Picture an asparagine on a helix, its amide able to both give and accept hydrogen bonds, with hydrophobic side chains and a strand nearby. It belongs to our target, a probable chorismate pyruvate-lyase from Moraxellaceae.

Here is the target: MTSNSFSSTSGLPPTELIPWLNAEGSLTAILEEKAGQPLRVKRSFEGYRSLSLGQKKQLGVRGMMLNRPMLAWIREVQLYGNDDMPWVQAQSIFPLNSLKGQSRRLQHLKNTPIGYVLFKRRRTLPNERFISHTSDGWQRQTCYDWYGRTLMISETFLPAFLTSDL

And here is our starting minibinder: ETVYSVKIIPEELSDRPGLKPPPSVPRKRRVGDETIVTFVERVRRNGRIVLVAVTMIFRRRRS

Predicted structure:
Amino acid sequence: MTSNSFSSTSGLPPTELIPWLNAEGSLTAILEEKAGQPLRVKRSFEGYRSLSLGQKKQLGVRGMMLNRPMLAWIREVQLYGNDDMPWVQAQSIFPLNSLKGQSRRLQHLKNTPIGYVLFKRRRTLPNERFISHTSDGWQRQTCYDWYGRTLMISETFLPAFLTSDL
Amino acid sequence: ETVYSVKIIPEELSDRPGLKPPPSVPRKRRVGDETIVTFVERVRRNGRIVLVAVTMIFRRRRS
Repeated sequence: MTSNSFSSTSGLPPTELIPWLNAEGSLTAILEEKAGQPLRVKRSFEGYRSLSLGQKKQLGVRGMMLNRPMLAWIREVQLYGNDDMPWVQAQSIFPLNSLKGQSRRLQHLKNTPIGYVLFKRRRTLPNERFISHTSDGWQRQTCYDWYGRTLMISETFLPAFLTSDL
Repeated sequence: ETVYSVKIIPEELSDRPGLKPPPSVPRKRRVGDETIVTFVERVRRNGRIVLVAVTMIFRRRRS
């Protein structure tokens, strides 16, 4: 039950979530600050999957290329703050043609938050961001350019996060 | 499911003395097919807290 303010108008995110949807780069540092402790990362999936039509469009695929199968390395994690329930479900999408050179390191992250690698020394700027209200919660999806390669990070703010007094 | 593409325009307030800062609580305003959200963030930089005015421009995607 959400008795949140009426300012959470139809089709738009709740006001209190807006700064989180805006946050630059990885959410890790600001989530750790809110939690008062390091995040716990639980991996739920790593492996190859075909991209959906929607994912292709978000990654900038256009025209006849939309009909081609596209493989990507997918990493899915749940991020735990100071709560028994996860705060964020995150999905990292690395199209196979982007996994060359330095970006091959992204396949070997284990429990390392991806933001540690993406934002370490090189400024990684978002190319485009999308915000959706999914069945699991509000989601931000950001396409990044990293060493000339495009990848996408999806972060869904789960119910436990919303009840943690933003 | 509604999807928005979002443009984010940050502006550090220390670069514009004399201007009134936007409100700290996000405010929403519609302009045509865009929704503009403005707010002020406190950002730590070099051990100092600076104020950043943020404008987020939501444009609904037609799918």

Every structure and outcome here is a model's prediction, plausible but untested by experiment.

## Design 1: Tyr4 and Ser5

In the binder's first strand, we change tyrosine 4 to tryptophan and serine 5 to histidine. The starting binder has no reliable placement, so we have no old contacts to compare. The pair appears to improve predicted binding, and becomes the running best.

Trp4 lies against target Gly11, Leu12 and Ile131, hydrogen-bonds to the Gly11 backbone, and pairs backbone to backbone with Ile131. His5 rests on target Phe130. The larger ring may anchor the strand, but we cannot separate the replacements.

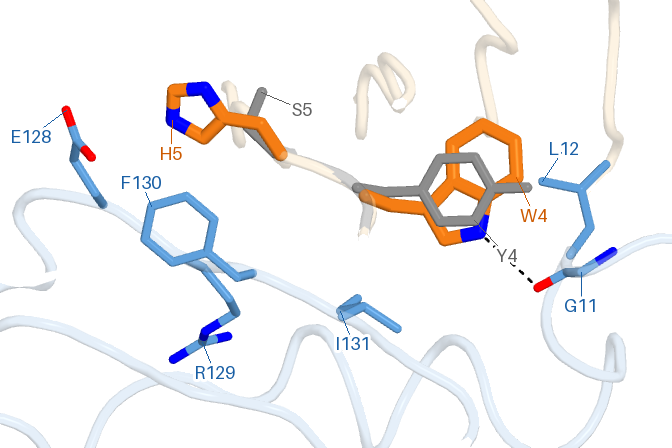
Tyrosine 4 to tryptophan and serine 5 to histidine, with old side chains gray, new ones orange, and target residues including Leu12, Phe130 and Ile131 blue. Dashes in these pictures mark polar contacts in a single prediction; some don't hold up in repeat predictions, and the text doesn't count them.

## Design 2: Ser63

We change serine 63 to glutamate at the binder's tail, which grazes target Lys57. In predicted binding, this is neither a gain nor a loss, so serine stays. Glutamate also just brushes the lysine, without forming a salt bridge.

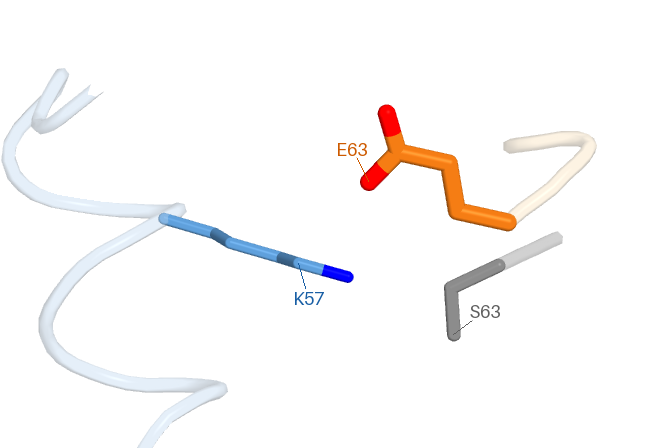
Serine 63 to glutamate, beside target Lys57.

## Design 3: Glu1 and Glu41

Next come glutamate 1 to phenylalanine and glutamate 41 to valine. Glu1 skims target His133, while Glu41, in the third strand, hydrogen-bonds to target Asn22. The pair is expected to leave the binder far less able to bind. No dependable placement remains, and either replacement could be responsible.

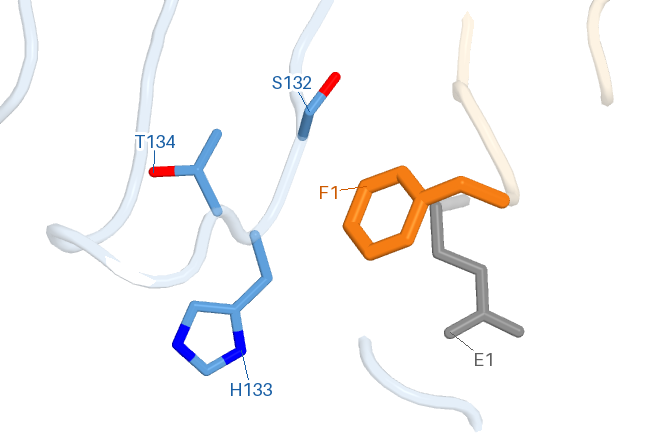
Glutamate 1 to phenylalanine, near target Ser132, His133 and Thr134.

## Design 4: Phe58

We change phenylalanine 58 to lysine in the fourth strand, where the ring nestles against target Pro13, Ile18 and Ile131. Bearing lysine, the binder is predicted to bind much less strongly. Its placement becomes uncertain, probably because a charge suits this hydrophobic patch poorly.

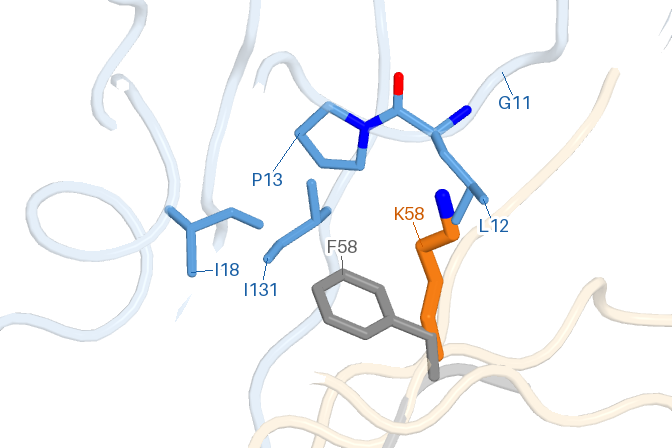
Phenylalanine 58 to lysine, overlaid on the earlier pose, with target Pro13, Ile18 and Ile131.

## Design 5: Glu1 and Phe39

Now we try glutamate 1 to tyrosine with phenylalanine 39 to glutamate. Glu1 grazes target His133, and Phe39, in the third strand, covers target Ile18, Pro19 and Asn22. This variant probably binds far worse, by the prediction, and finds no convincing fit. Trading ring packing for a charge is the likelier cause, though it is not tested alone.

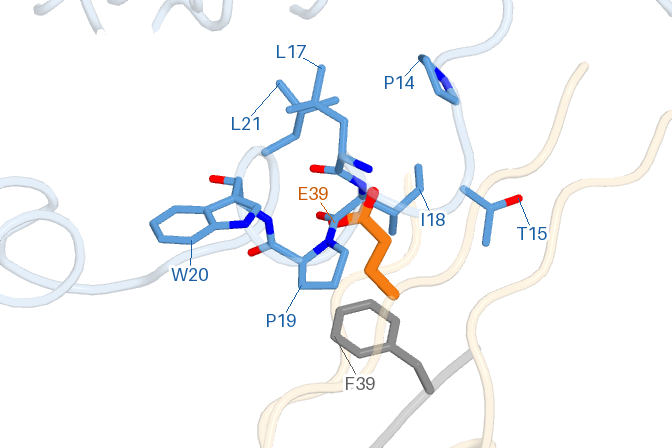
Phenylalanine 39 to glutamate, overlaid on the earlier pose, near target Ile18 and Pro19.

## Design 6: Phe58 and Arg61

We change phenylalanine 58 to methionine and arginine 61 to glutamine. Phe58 sits on its hydrophobic patch, while Arg61, in a loop, brushes target Phe130. Predicted target engagement is sharply reduced relative to the running best, with no reliable placement. Flexible methionine may be a poor substitute for a flat ring, but the glutamine could also contribute.

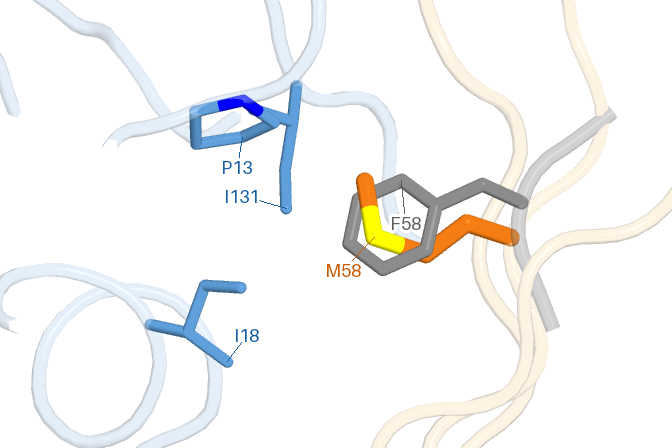
Phenylalanine 58 to methionine, with target Pro13, Ile18 and Ile131.

## Design 7: Thr35

In the third strand, we change threonine 35 to valine, at a position resting on target Leu12. This appears to have little effect on modelled binding, so threonine stays. Valine keeps the contact, suggesting that their shared branched shape matters more than the hydroxyl.

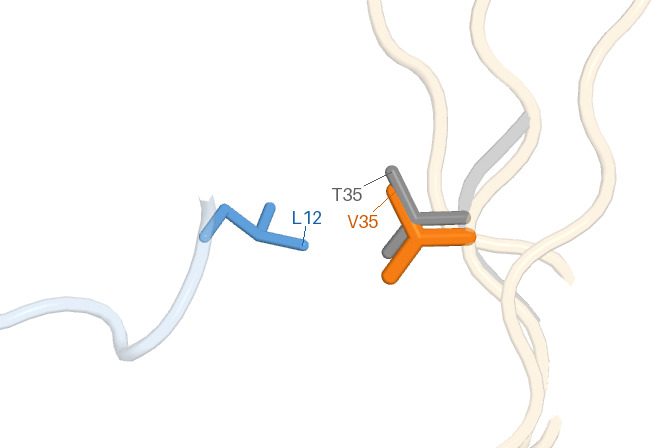
Threonine 35 to valine, beside target Leu12.

## Design 8: Trp4

We change tryptophan 4 to glutamate, where the binder meets target Gly11, Leu12 and Ile131. In predicted binding, this is a large step backward. The model can no longer place the binder reliably, presumably because a small, charged group cannot cover that nonpolar surface.

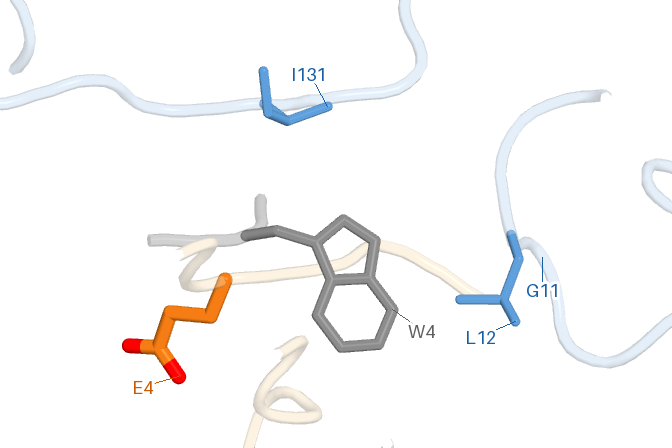
Tryptophan 4 to glutamate, with target Gly11, Leu12 and Ile131.

## Design 9: Ile8

Further along the first strand, we change isoleucine 8 to tyrosine. The isoleucine lies against target Asn22 and Arg129. Tyrosine is expected to leave the binder much less able to bind. No clear arrangement emerges, perhaps because the ring is too bulky here.

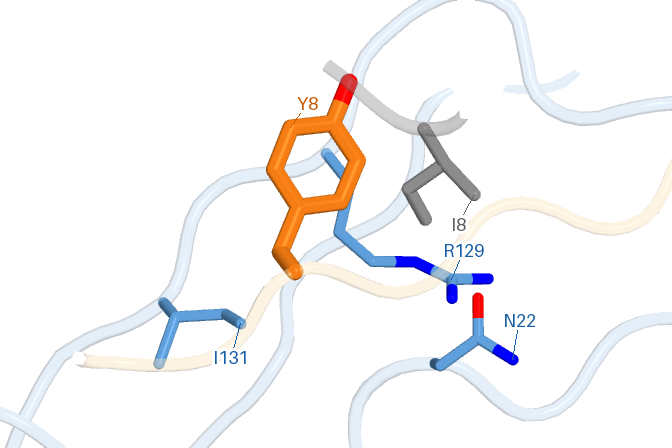
Isoleucine 8 to tyrosine, overlaid on the earlier pose, with target Asn22, Arg129 and Ile131.

## Design 10: Ile8 again

What about isoleucine 8 to asparagine, against the same target Asn22 and Arg129? With asparagine, the binder is computed to bind far less strongly, and again lacks a settled placement. Both a larger ring and a similarly sized polar group fare badly, so this spot seems to prefer a compact hydrophobic side chain.

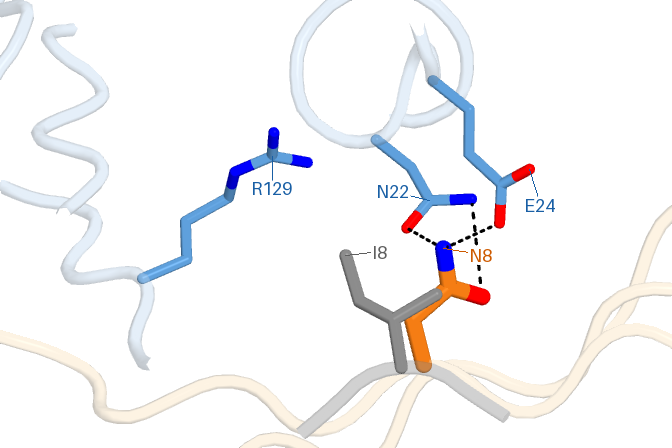
Isoleucine 8 to asparagine, with target Asn22, Glu24 and Arg129.

## Design 11: Pro10

We change proline 10 to arginine, where the first strand only skims target Glu24. This variant probably binds better, the prediction says, and becomes the running best.

Arg10 forms a salt bridge with Glu24 and hydrogen-bonds to the side chain and backbone of target Asn22. These gains apparently outweigh the nearby positive charge of target Arg129.

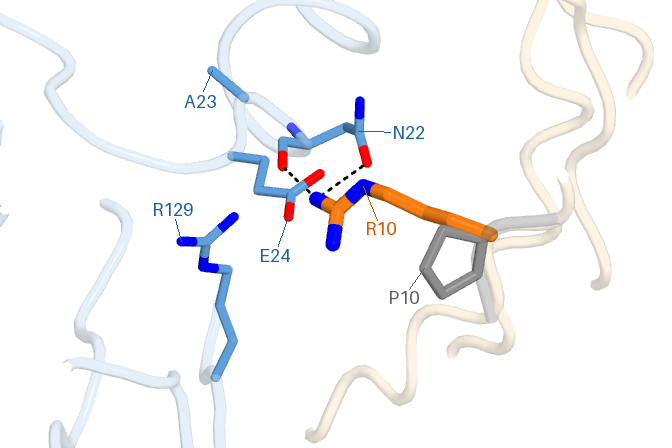
Proline 10 to arginine, with target Asn22, Glu24 and Arg129.

## Design 12: Glu1 and Pro26

We pair glutamate 1 to glutamine with proline 26 to arginine. Glu1 brushes target His133, and Pro26, in a loop, leans on target Thr15 and Ile18. The computed effect is reduced target engagement, so we keep neither.

Gln1 now meets target Ser132. Arg26 touches target Thr15 and Pro19 and hydrogen-bonds to the Thr15 backbone, but leaves Ile18. Losing proline's packing or stiffness may cost more than these contacts supply, although neither replacement is isolated.

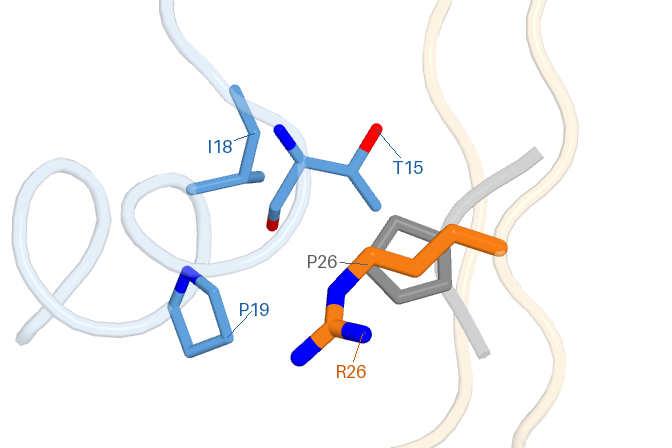
Proline 26 to arginine, with target Thr15, Ile18 and Pro19.

## Design 13: Glu12

We change glutamate 12 to proline, at a first-strand position with no lasting target contact. This appears to improve predicted binding, and we carry it forward. Proline makes no consistent contact either, so contacts do not explain the gain.

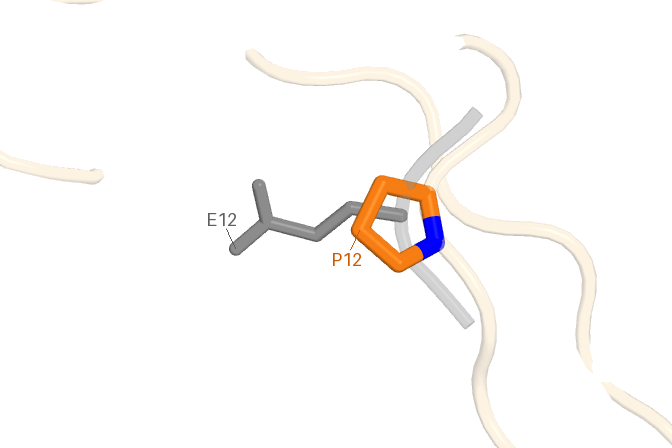
Glutamate 12 to proline, with no target residue close enough to draw.

## Design 14: Val25

We change valine 25 to leucine in a loop that grazes target Thr15. For modelled binding, this is a major setback from the running best, and the placement becomes unreliable. So light a contact hardly explains it; perhaps the loop's shape depends on valine.

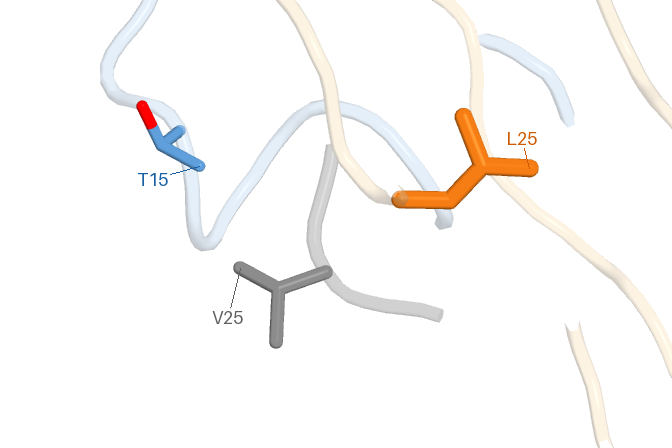
Valine 25 to leucine, overlaid on the earlier pose, beside target Thr15.

## Design 15: Arg10 and Met56

We combine arginine 10 to glutamine with methionine 56 to asparagine. Arg10 engages target Asn22 and Glu24, while Met56, in the fourth strand, lies on target Leu21 and Asn22. The pair is predicted to leave the binder far less able to bind, with no trustworthy placement. Lost charge, lost hydrophobic packing or both could be the reason.

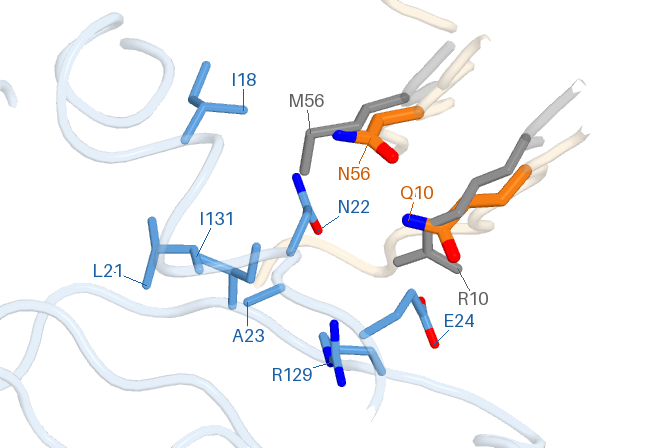
Arginine 10 to glutamine and methionine 56 to asparagine, near target Leu21, Asn22 and Glu24.

## Design 16: Glu41

We change glutamate 41 to asparagine, where the glutamate hydrogen-bonds to target Asn22. Bearing this replacement, the binder is predicted to bind much more strongly, and becomes the running best.

Asn41 gives up that bond and only brushes target Pro19 and Asn22, while binder Val54 now settles against Asn22. A shorter, neutral, polar side chain may let its neighbours fit better.

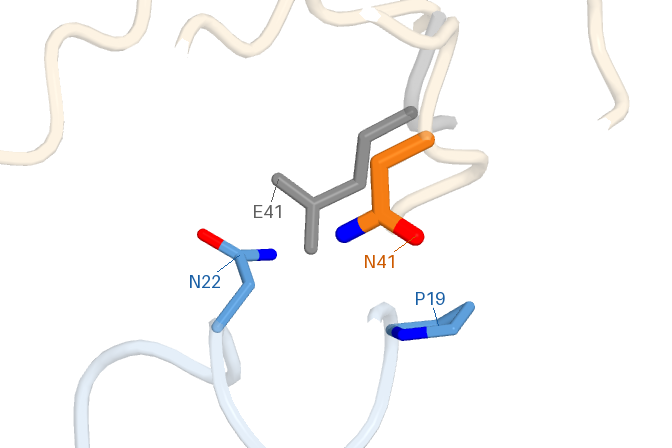
Glutamate 41 to asparagine, with target Pro19 and Asn22.

## What this target wants

Our overall best carries Trp4, His5, Arg10, Pro12 and Asn41. It is predicted to bind far better than the start, with a confidently modelled interface.

Here is its sequence: ETVWHVKIIREPLSDRPGLKPPPSVPRKRRVGDETIVTFVNRVRRNGRIVLVAVTMIFRRRRS

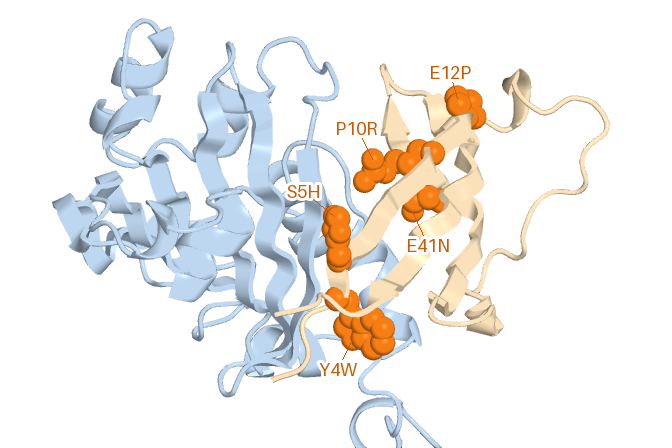
The whole final complex, with the target pale blue, the binder pale orange, and side chains that differ from the start as orange spheres.

The predictions favor a binder strand that pairs backbones with the target, Trp4 with target Ile131 and Val6 with target Arg129, while His5 rests on target Phe130. They favor aromatic rings at binder positions 4 and 58, and probably 39, over the hydrophobic surface formed by target Leu12, Pro13, Ile18, Pro19 and Ile131.

Around target Asn22, our opening asparagine, they favor compact, hydrophobic Ile8, probably nonpolar Val54 and Met56, a short neutral amide at 41, and an arginine at 10 that also reaches target Glu24. Proline at 12 helps for reasons the contacts leave open.

They argue against charges on the hydrophobic surface, a bulky or polar residue at binder position 8, and disturbing the binder's loop at Val25 and possibly Pro26.